# Designing a minibinder for flagellar protein FliS

The target is the flagellar protein FliS from unclassified Lachnospiraceae.

Target sequence: MNKEKKQEFTARVVNANRSELIVIMYDLIYAYMEDARNDYEKDDWEAVKVDFDHMETVIRRLVRDLNHTYKVADELYALYQFCLRQIAKSRVKKELSGMEDAKSVLDNLYVGMKGMAKEDDSTPMMRNSQQVVAGLTYGKSSLSEMQLGDNNRGFYA

Starting binder: MKKLKLSEEEMEAVFKTFMDHSPDFAKEFSEEVKKSAGKGKNLDPDDPDYQEARLKVMKKKMLQLFFALVDSDDEDDDDDDLDDKLRLI

Predicted complex (target, then binder):
């Protein structure tokens, strides 16, 4: 993932509420899957393994953050574990078919996650006053104004 | 939490995935729809009352999925959670 793409994701995360953050995590998985496809086309299997590590880390974070007081979290856990097993199959066999099977599961969940985030009007998480002042001049002002000129200051905090 | 305004197509996509990968989910969903359709209701899937009950249960399950993902047990660590997610990038 190139530097411009990483900066775009960073801006999205710092301005997200919790439901938008879930959508961003799915978009991160997809970005790493695209990296894996590109590296696979270049016959760079070592880079593909790094891309698998990245997408697996995001999926494991989704698993870690599940709230199991909701019974349906057990079913979602099982789906994410299926995804991890399919990526592991791709790793062992040196092919992308398992990763694409995992993507098929995520695609259907993603439809739901985007729909729910669209309807969620919760306050962004970074709006806590101390972190907003120190780190967020870039994120808070840039979403509506395209803060390209301020990228070189304060927001590196 | 406000009401979820997902289209039926969006909910069906999510449910298809659960149905395909979890027979227990499919069974529990079917049983919950029957209960929601009411004690005097027939089990006819083409009945509009059954379809209305099915939609209600789907919306309830989607909301529970949403909370399973977004409802944090750790209510005071939002800043730490954001830092944690930034490290994924």
């Amino acid at each position: 993932m190139n530097k411009e793409k990483k900066q775009e994701f960073t801006a999205r995360v710092v301005n997200a509420n919790r439901s938008e953050l879930i959508v961003i995590m799915y978009d991160l998985i997809y970005a790493y899957m695209e990296d894996a496809r590109n590296d696979y086309e270049k016959d760079d299997w070592e880079a593909v393994k790094v891309d698998f590590d990245h997408m697996e880390t995001v999926i494991r974070r989704l698993v870690r953050d599940l709230n199991h007081t909701y019974k349906v979290a057990d079913e979602l856990y099982a789906l994410y574990q299926f995804c991890l097993r399919q990526i592991a199959k791709s790793r062992v066999k040196k092919e992308l078919s398992g990763m694409e099977d995992a993507k098929s599961v995520l695609d259907n969940l993603y439809v739901g996650m985007k729909g729910m985030a669209k309807e969620d009007d919760s306050t962004p998480m970074m709006r806590n006053s101390q972190q907003v002042v120190a780190g967020l001049t870039y994120g808070k002002s840039s979403l509506s104004e395209m803060q390209l000129g301020d990228n070189n200051r304060g927001f590196y905090a | 939490m406000k009401k979820l305004k997902l289209s039926e197509e969006e909910m069906e996509a999510v449910f298809k995935t659960f149905m395909d990968h979890s027979p227990d989910f499919a069974k529990e969903f079917s049983e919950e729809v029957k209960k929601s359709a009411g004690k005097g209701k027939n089990l006819d899937p083409d009945d509009p009352d059954y379809q209305e009950a099915r939609l209600k249960v789907m919306k309830k399950k989607m909301l529970q999925l949403f909370f399973a993902l977004v409802d944090s047990d750790d209510e005071d660590d939002d800043d730490d959670d954001l830092d944690d997610k930034l490290r994924l990038i």

All structures and outcomes here are computed predictions, untested by experiment.

## Trial 1

Q: Are the swaps A68→L and D78→E expected to increase the affinity of the starting binder, our first parent?

A: No; a decrease is expected. Binder A68, in helix 3, lies against target Y70 and A73 and forms a backbone hydrogen bond with target N67. Leucine adds target V72 but loses that bond, and the pose shifts. In the following loop, E78 lacks the aspartate's salt bridge to target R18. Leucine may be too bulky here, though the pairing leaves the cause open.

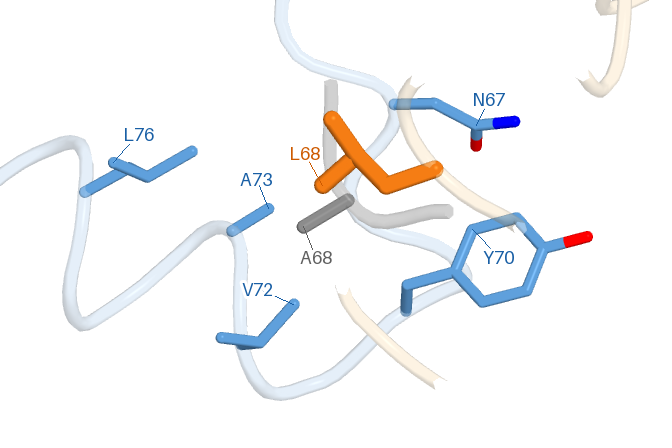
A68→L near target N67, Y70, V72 and A73, with the old side chain gray, the new one orange and target residues blue. Only one of the repeated predictions is pictured each time, with dashes for its possible hydrogen bonds; the text counts only contacts that most of the models share.

## Trial 2

Q: What happens to binding in the D78→G variant?

A: It likely stays put. Glycine gives up the salt bridge to target R18 and only grazes target M125, against which the aspartate rested. The bridge seems dispensable, perhaps because an exposed charge pair gains little over contact with water.

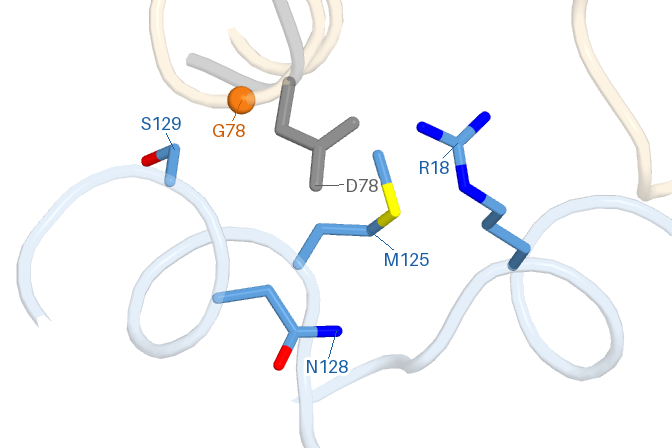
D78→G near target R18 and M125.

## Trial 3

Q: D79→G: good idea or bad idea for binding?

A: Neither, really; predicted binding holds steady. Binder D79, early in helix 4, touches target Q131, whereas glycine just brushes target S129. Binder L82 picks up target V13. The aspartate appears to contribute little.

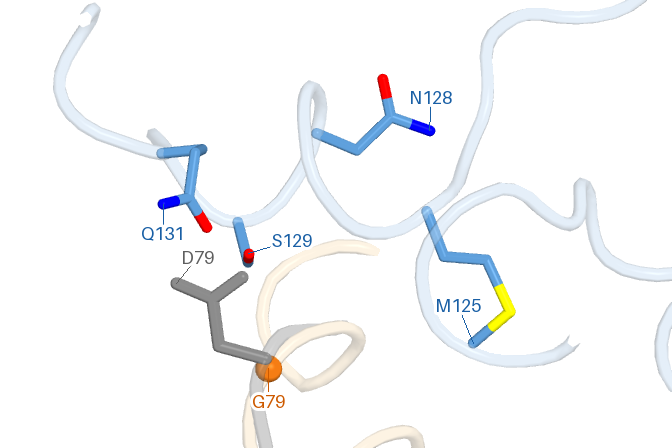
D79→G near target S129 and Q131.

## Trial 4

Q: How do F18→Y and I89→F change affinity for the target?

A: They probably lower it sharply. In helix 1, tyrosine keeps the phenylalanine's contacts with target E75, L76, L79 and L109, but brings a hydroxyl into largely oily surroundings. At the binder's C-terminus, I89 nestles against target K6, F9, T10 and L28, its backbone hydrogen-bonded to target Y32. Phenylalanine gains target V13 but loses K6 and that bond. Either a buried hydroxyl or an oversized terminal ring could explain the drop.

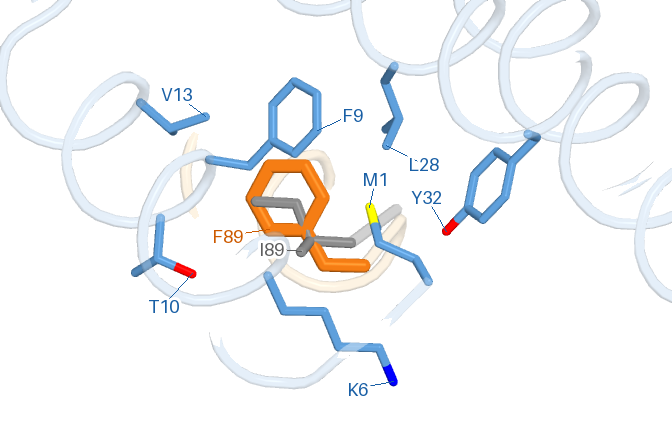
I89→F among target K6, F9, T10, V13, L28 and Y32.

## Trial 5

Q: Consider L69→F. Does it raise, lower, or preserve binding?

A: It is predicted to preserve it. Binder L69, in helix 3, occupies a hydrophobic pocket of target I22, L66, L76 and M113. The ring keeps these and reaches target Y80, but other contacts slip, including binder A68 on target A73 and binder F66 on target S19. Gains and losses may cancel, so the parent keeps leucine.

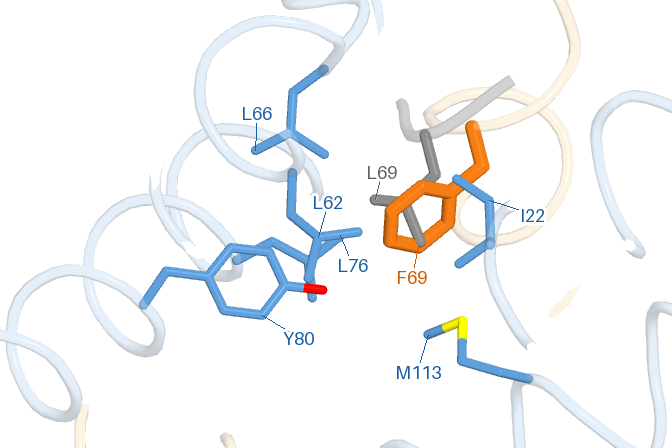
L69→F among target I22, L66, L76, Y80 and M113.

## Trial 6

Q: Suppose D78→V were introduced into the binder. What would happen to its binding?

A: Probably little change at all. Valine keeps the contact with target M125 but cannot form a salt bridge with target R18. As with glycine, this loop position seems to manage without a charge.

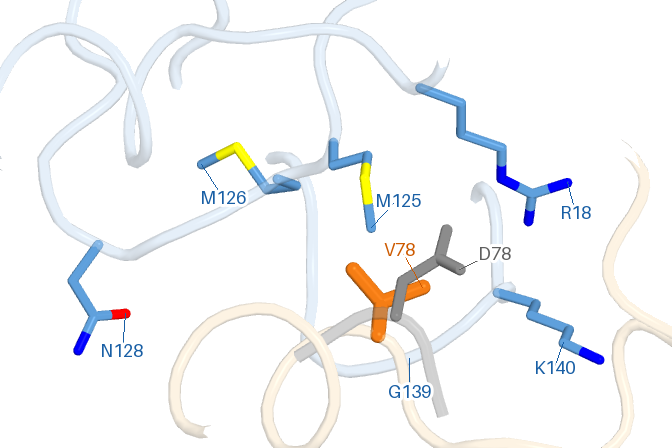
D78→V near target R18 and M125.

## Trial 7

Q: Are L4→E and D81→N expected to increase affinity?

A: No; no change is expected. In the N-terminal loop, binder L4 leans on target M116, while glutamate merely skims target E119. In helix 4, asparagine gives up D81's salt bridge to target R18 and its contact with target M125, but also ends a like-charge encounter with target D65. Binder L6 gains a backbone hydrogen bond to target E119. These effects may balance, or each may be minor.

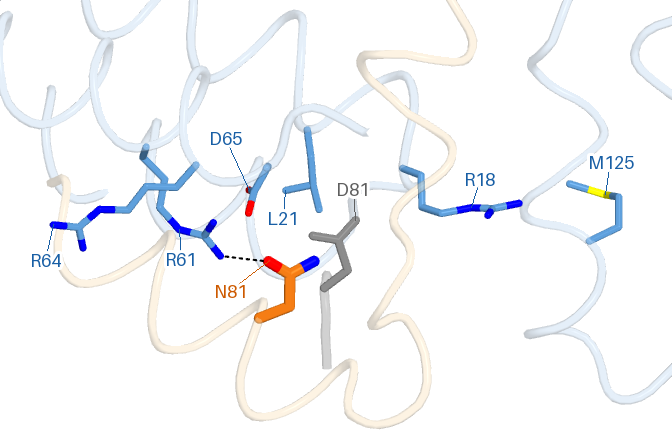
D81→N near target R18, D65 and M125.

## Trial 8

Q: What happens to binding in the K85→I variant?

A: It likely goes up, and this design becomes the parent. Binder K85, in helix 4, lies along target L21, M25 and R61, forming a salt bridge with target D65 but sitting near the like charge of target R64. Isoleucine keeps the packing, adds target V13 and sheds both charge interactions. Binder D81 also gains a salt bridge to target R61. The likely lesson is that this oily patch suits a hydrophobic side chain, even at the price of an ion pair.

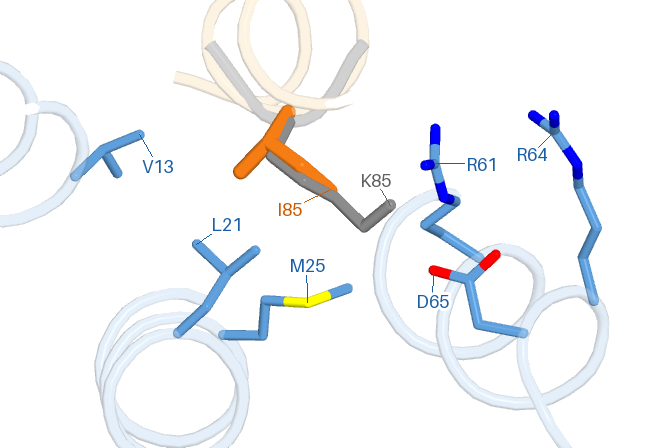
K85→I among target V13, L21, M25, R61, R64 and D65.

## Trial 9

Q: F18→M with D78→Y: good idea or bad idea for binding?

A: Bad idea, by the prediction; binding drops. In the new parent, binder F18 presses on target V72, L76 and L79, but methionine meets only target E75. Tyrosine at 78 touches target M125, as the aspartate does. The lost hydrophobic packing at 18 is the more plausible cause, although neither swap is tested alone.

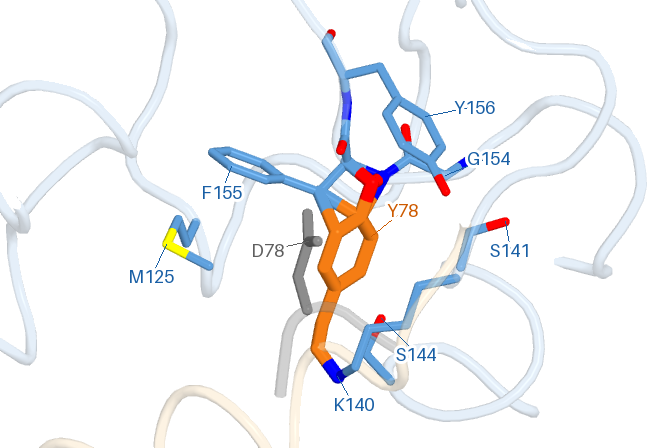
D78→Y near target M125.

## Trial 10

Q: How does L69→F change affinity now that the parent carries I85?

A: It probably lowers it. The ring keeps leucine's contacts with target I22, L76 and M113 and adds target L66 and Y80, while binder A68 again loses target A73. The contacts do not explain why a previously neutral swap now costs something. In neither parent does the extra bulk bring a predicted gain.

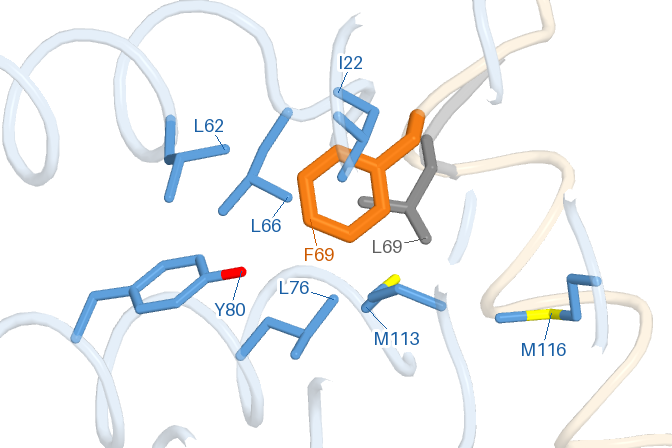
L69→F among target I22, L66, L76, Y80 and M113.

## Trial 11

Q: Consider H21→F with D81→A. Do they raise, lower, or preserve binding?

A: They are predicted to lower it. Binder H21, in helix 1, rests on target L79 and F82; phenylalanine keeps both and adds target A78. Alanine at 81 forfeits salt bridges to target R18 and R61. That loss may matter, but the charge at 81 was removed without penalty in trial 7, before the R61 bridge formed, and the new ring could also be responsible.

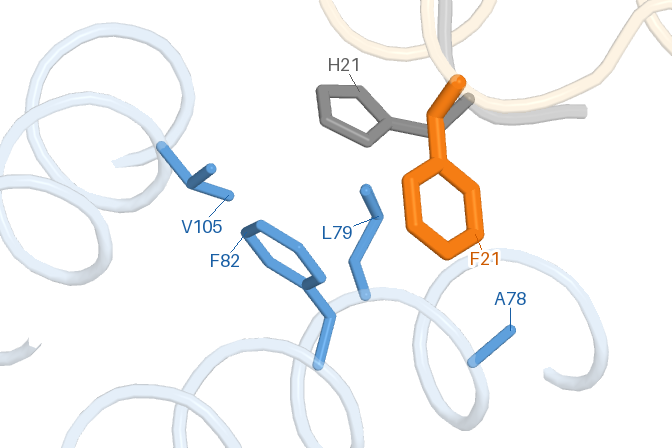
H21→F beside target A78, L79 and F82.

## Trial 12

Q: Suppose D73→L were introduced. What would happen to binding?

A: It would probably stay much the same. Binder D73, in the loop after helix 3, has no lasting target contact in this parent. Leucine reaches target R18, but binder D71 loses its backbone hydrogen bond to target N67, and binder V70 leaves target S19. The new contact may simply offset those losses.

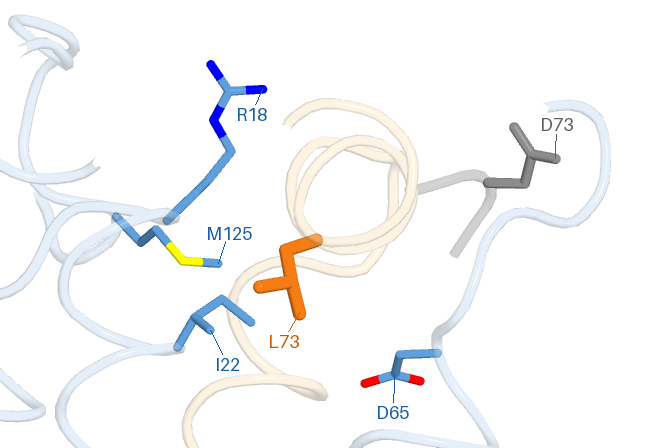
D73→L near target R18, with the old binder laid onto the new pose.

## Trial 13

Q: Are L86→F and L88→K expected to increase affinity?

A: No; a large decrease is expected. Both lie late in helix 4. Binder L86 sits on target T10 and V13, whereas phenylalanine meets target V13, I24 and L28. Binder L88 fits against target T57, V58 and R61, with a backbone hydrogen bond to target Y32; lysine loses all of this. The pose shifts, and binder D84's salt bridge to target R61 breaks. Added bulk at 86, a positive charge replacing leucine beside an arginine, or both may unseat the helix.

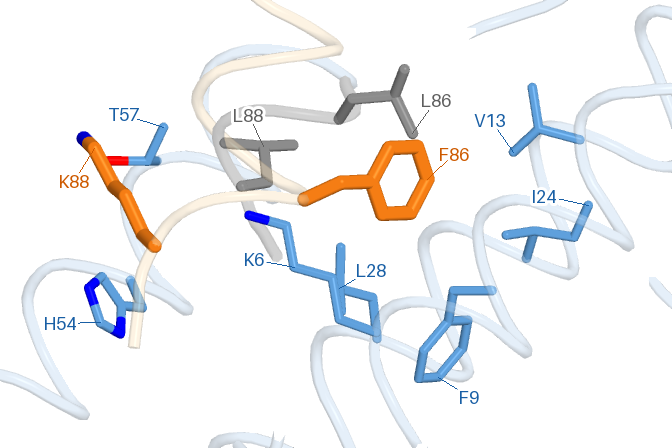
L86→F and L88→K near target V13, I24, L28 and T57, with the old binder laid onto the new pose.

## Trial 14

Q: What happens to binding with M1→P and D71→E?

A: It likely goes up, and both swaps pass into the new parent. Neither methionine nor proline at the binder's N-terminus holds a steady target contact. Just after helix 3, E71 repeats the aspartate's hydrogen bonds to target N67 and Y70 and its packing on Y70. Elsewhere, binder L86 gains target V14 and binder L4 leaves target M116. The contacts offer no clear explanation, and neither swap can be credited alone.

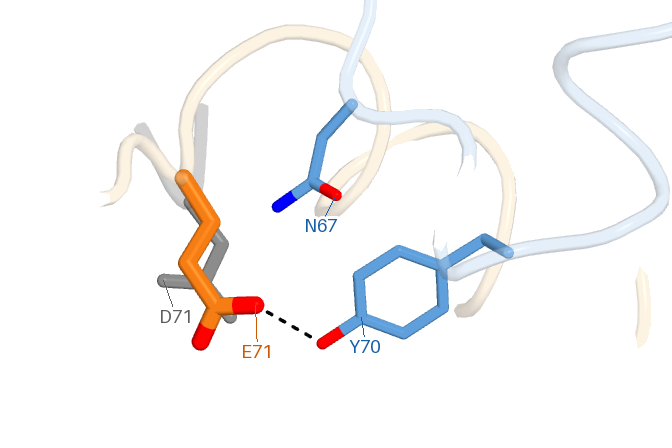
D71→E beside target N67 and Y70.

## Trial 15

Q: E10→D with D78→N: good idea or bad idea for binding?

A: Bad idea; predicted binding falls. Binder E10, in helix 1, touches target V111 and forms a salt bridge with target K118. The shorter aspartate keeps only V111. Asparagine at 78 settles onto target M125, which the parent's aspartate scarcely reaches. The pose shifts, and binder A13 loses target V111. Shortening E10 is a reasonable suspect, but its effect is not isolated.

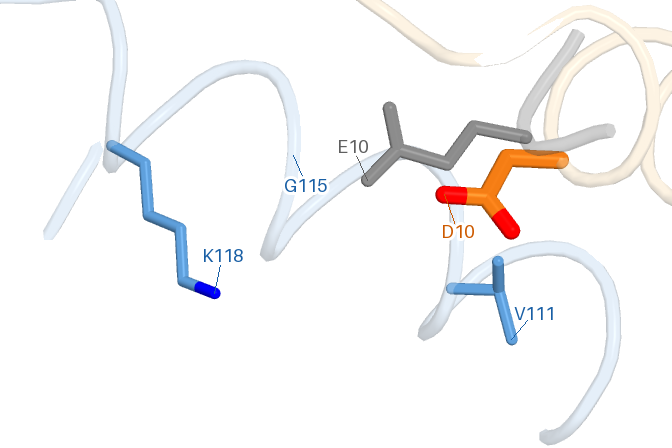
E10→D near target V111 and K118.

## What the target wants

The best design overall comes from trial 14 and carries M1→P, D71→E and K85→I.

Final binder: PKKLKLSEEEMEAVFKTFMDHSPDFAKEFSEEVKKSAGKGKNLDPDDPDYQEARLKVMKKKMLQLFFALVESDDEDDDDDDLDDILRLI

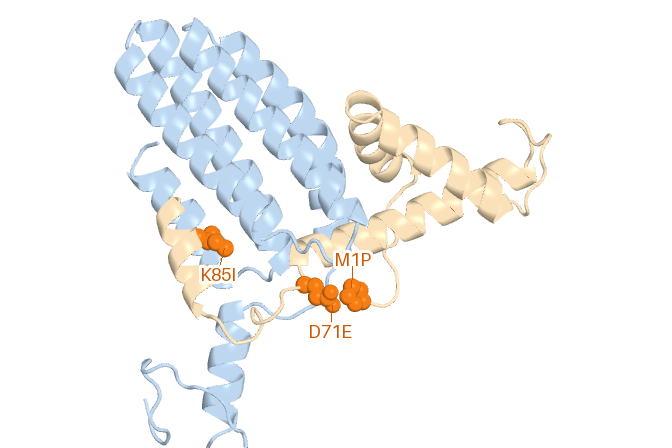
The final complex, with the target pale blue, the binder pale orange and side chains that differ from the start as orange spheres.

The predictions favor hydrophobic side chains of the right size along three binder helices. In helix 4, I85 covers target V13 and L21, and is the only swap shown to improve predicted binding by itself. Aliphatic L86, L88 and I89 extend that surface, with the backbones of the last two bonded to target Y32. In helix 3, small A68 lies beside target Y70, and L69 fills the pocket at target I22, L76 and M113. In helix 1, F18 covers target V72, L76 and L79.

Polar contacts flank this packing: binder E10 with target K118, binder E71 with target N67 and Y70, and binder D81 and D84 with target R61. Binder positions 73, 78 and 79 tolerate the single swaps tried, without gain.

The predictions argue against lysine at 85 and phenylalanine at 69. With less certainty, since these swaps came in pairs, they also discourage larger residues at 68, 86 and 89, a charge at 88, replacing F18, and shortening E10.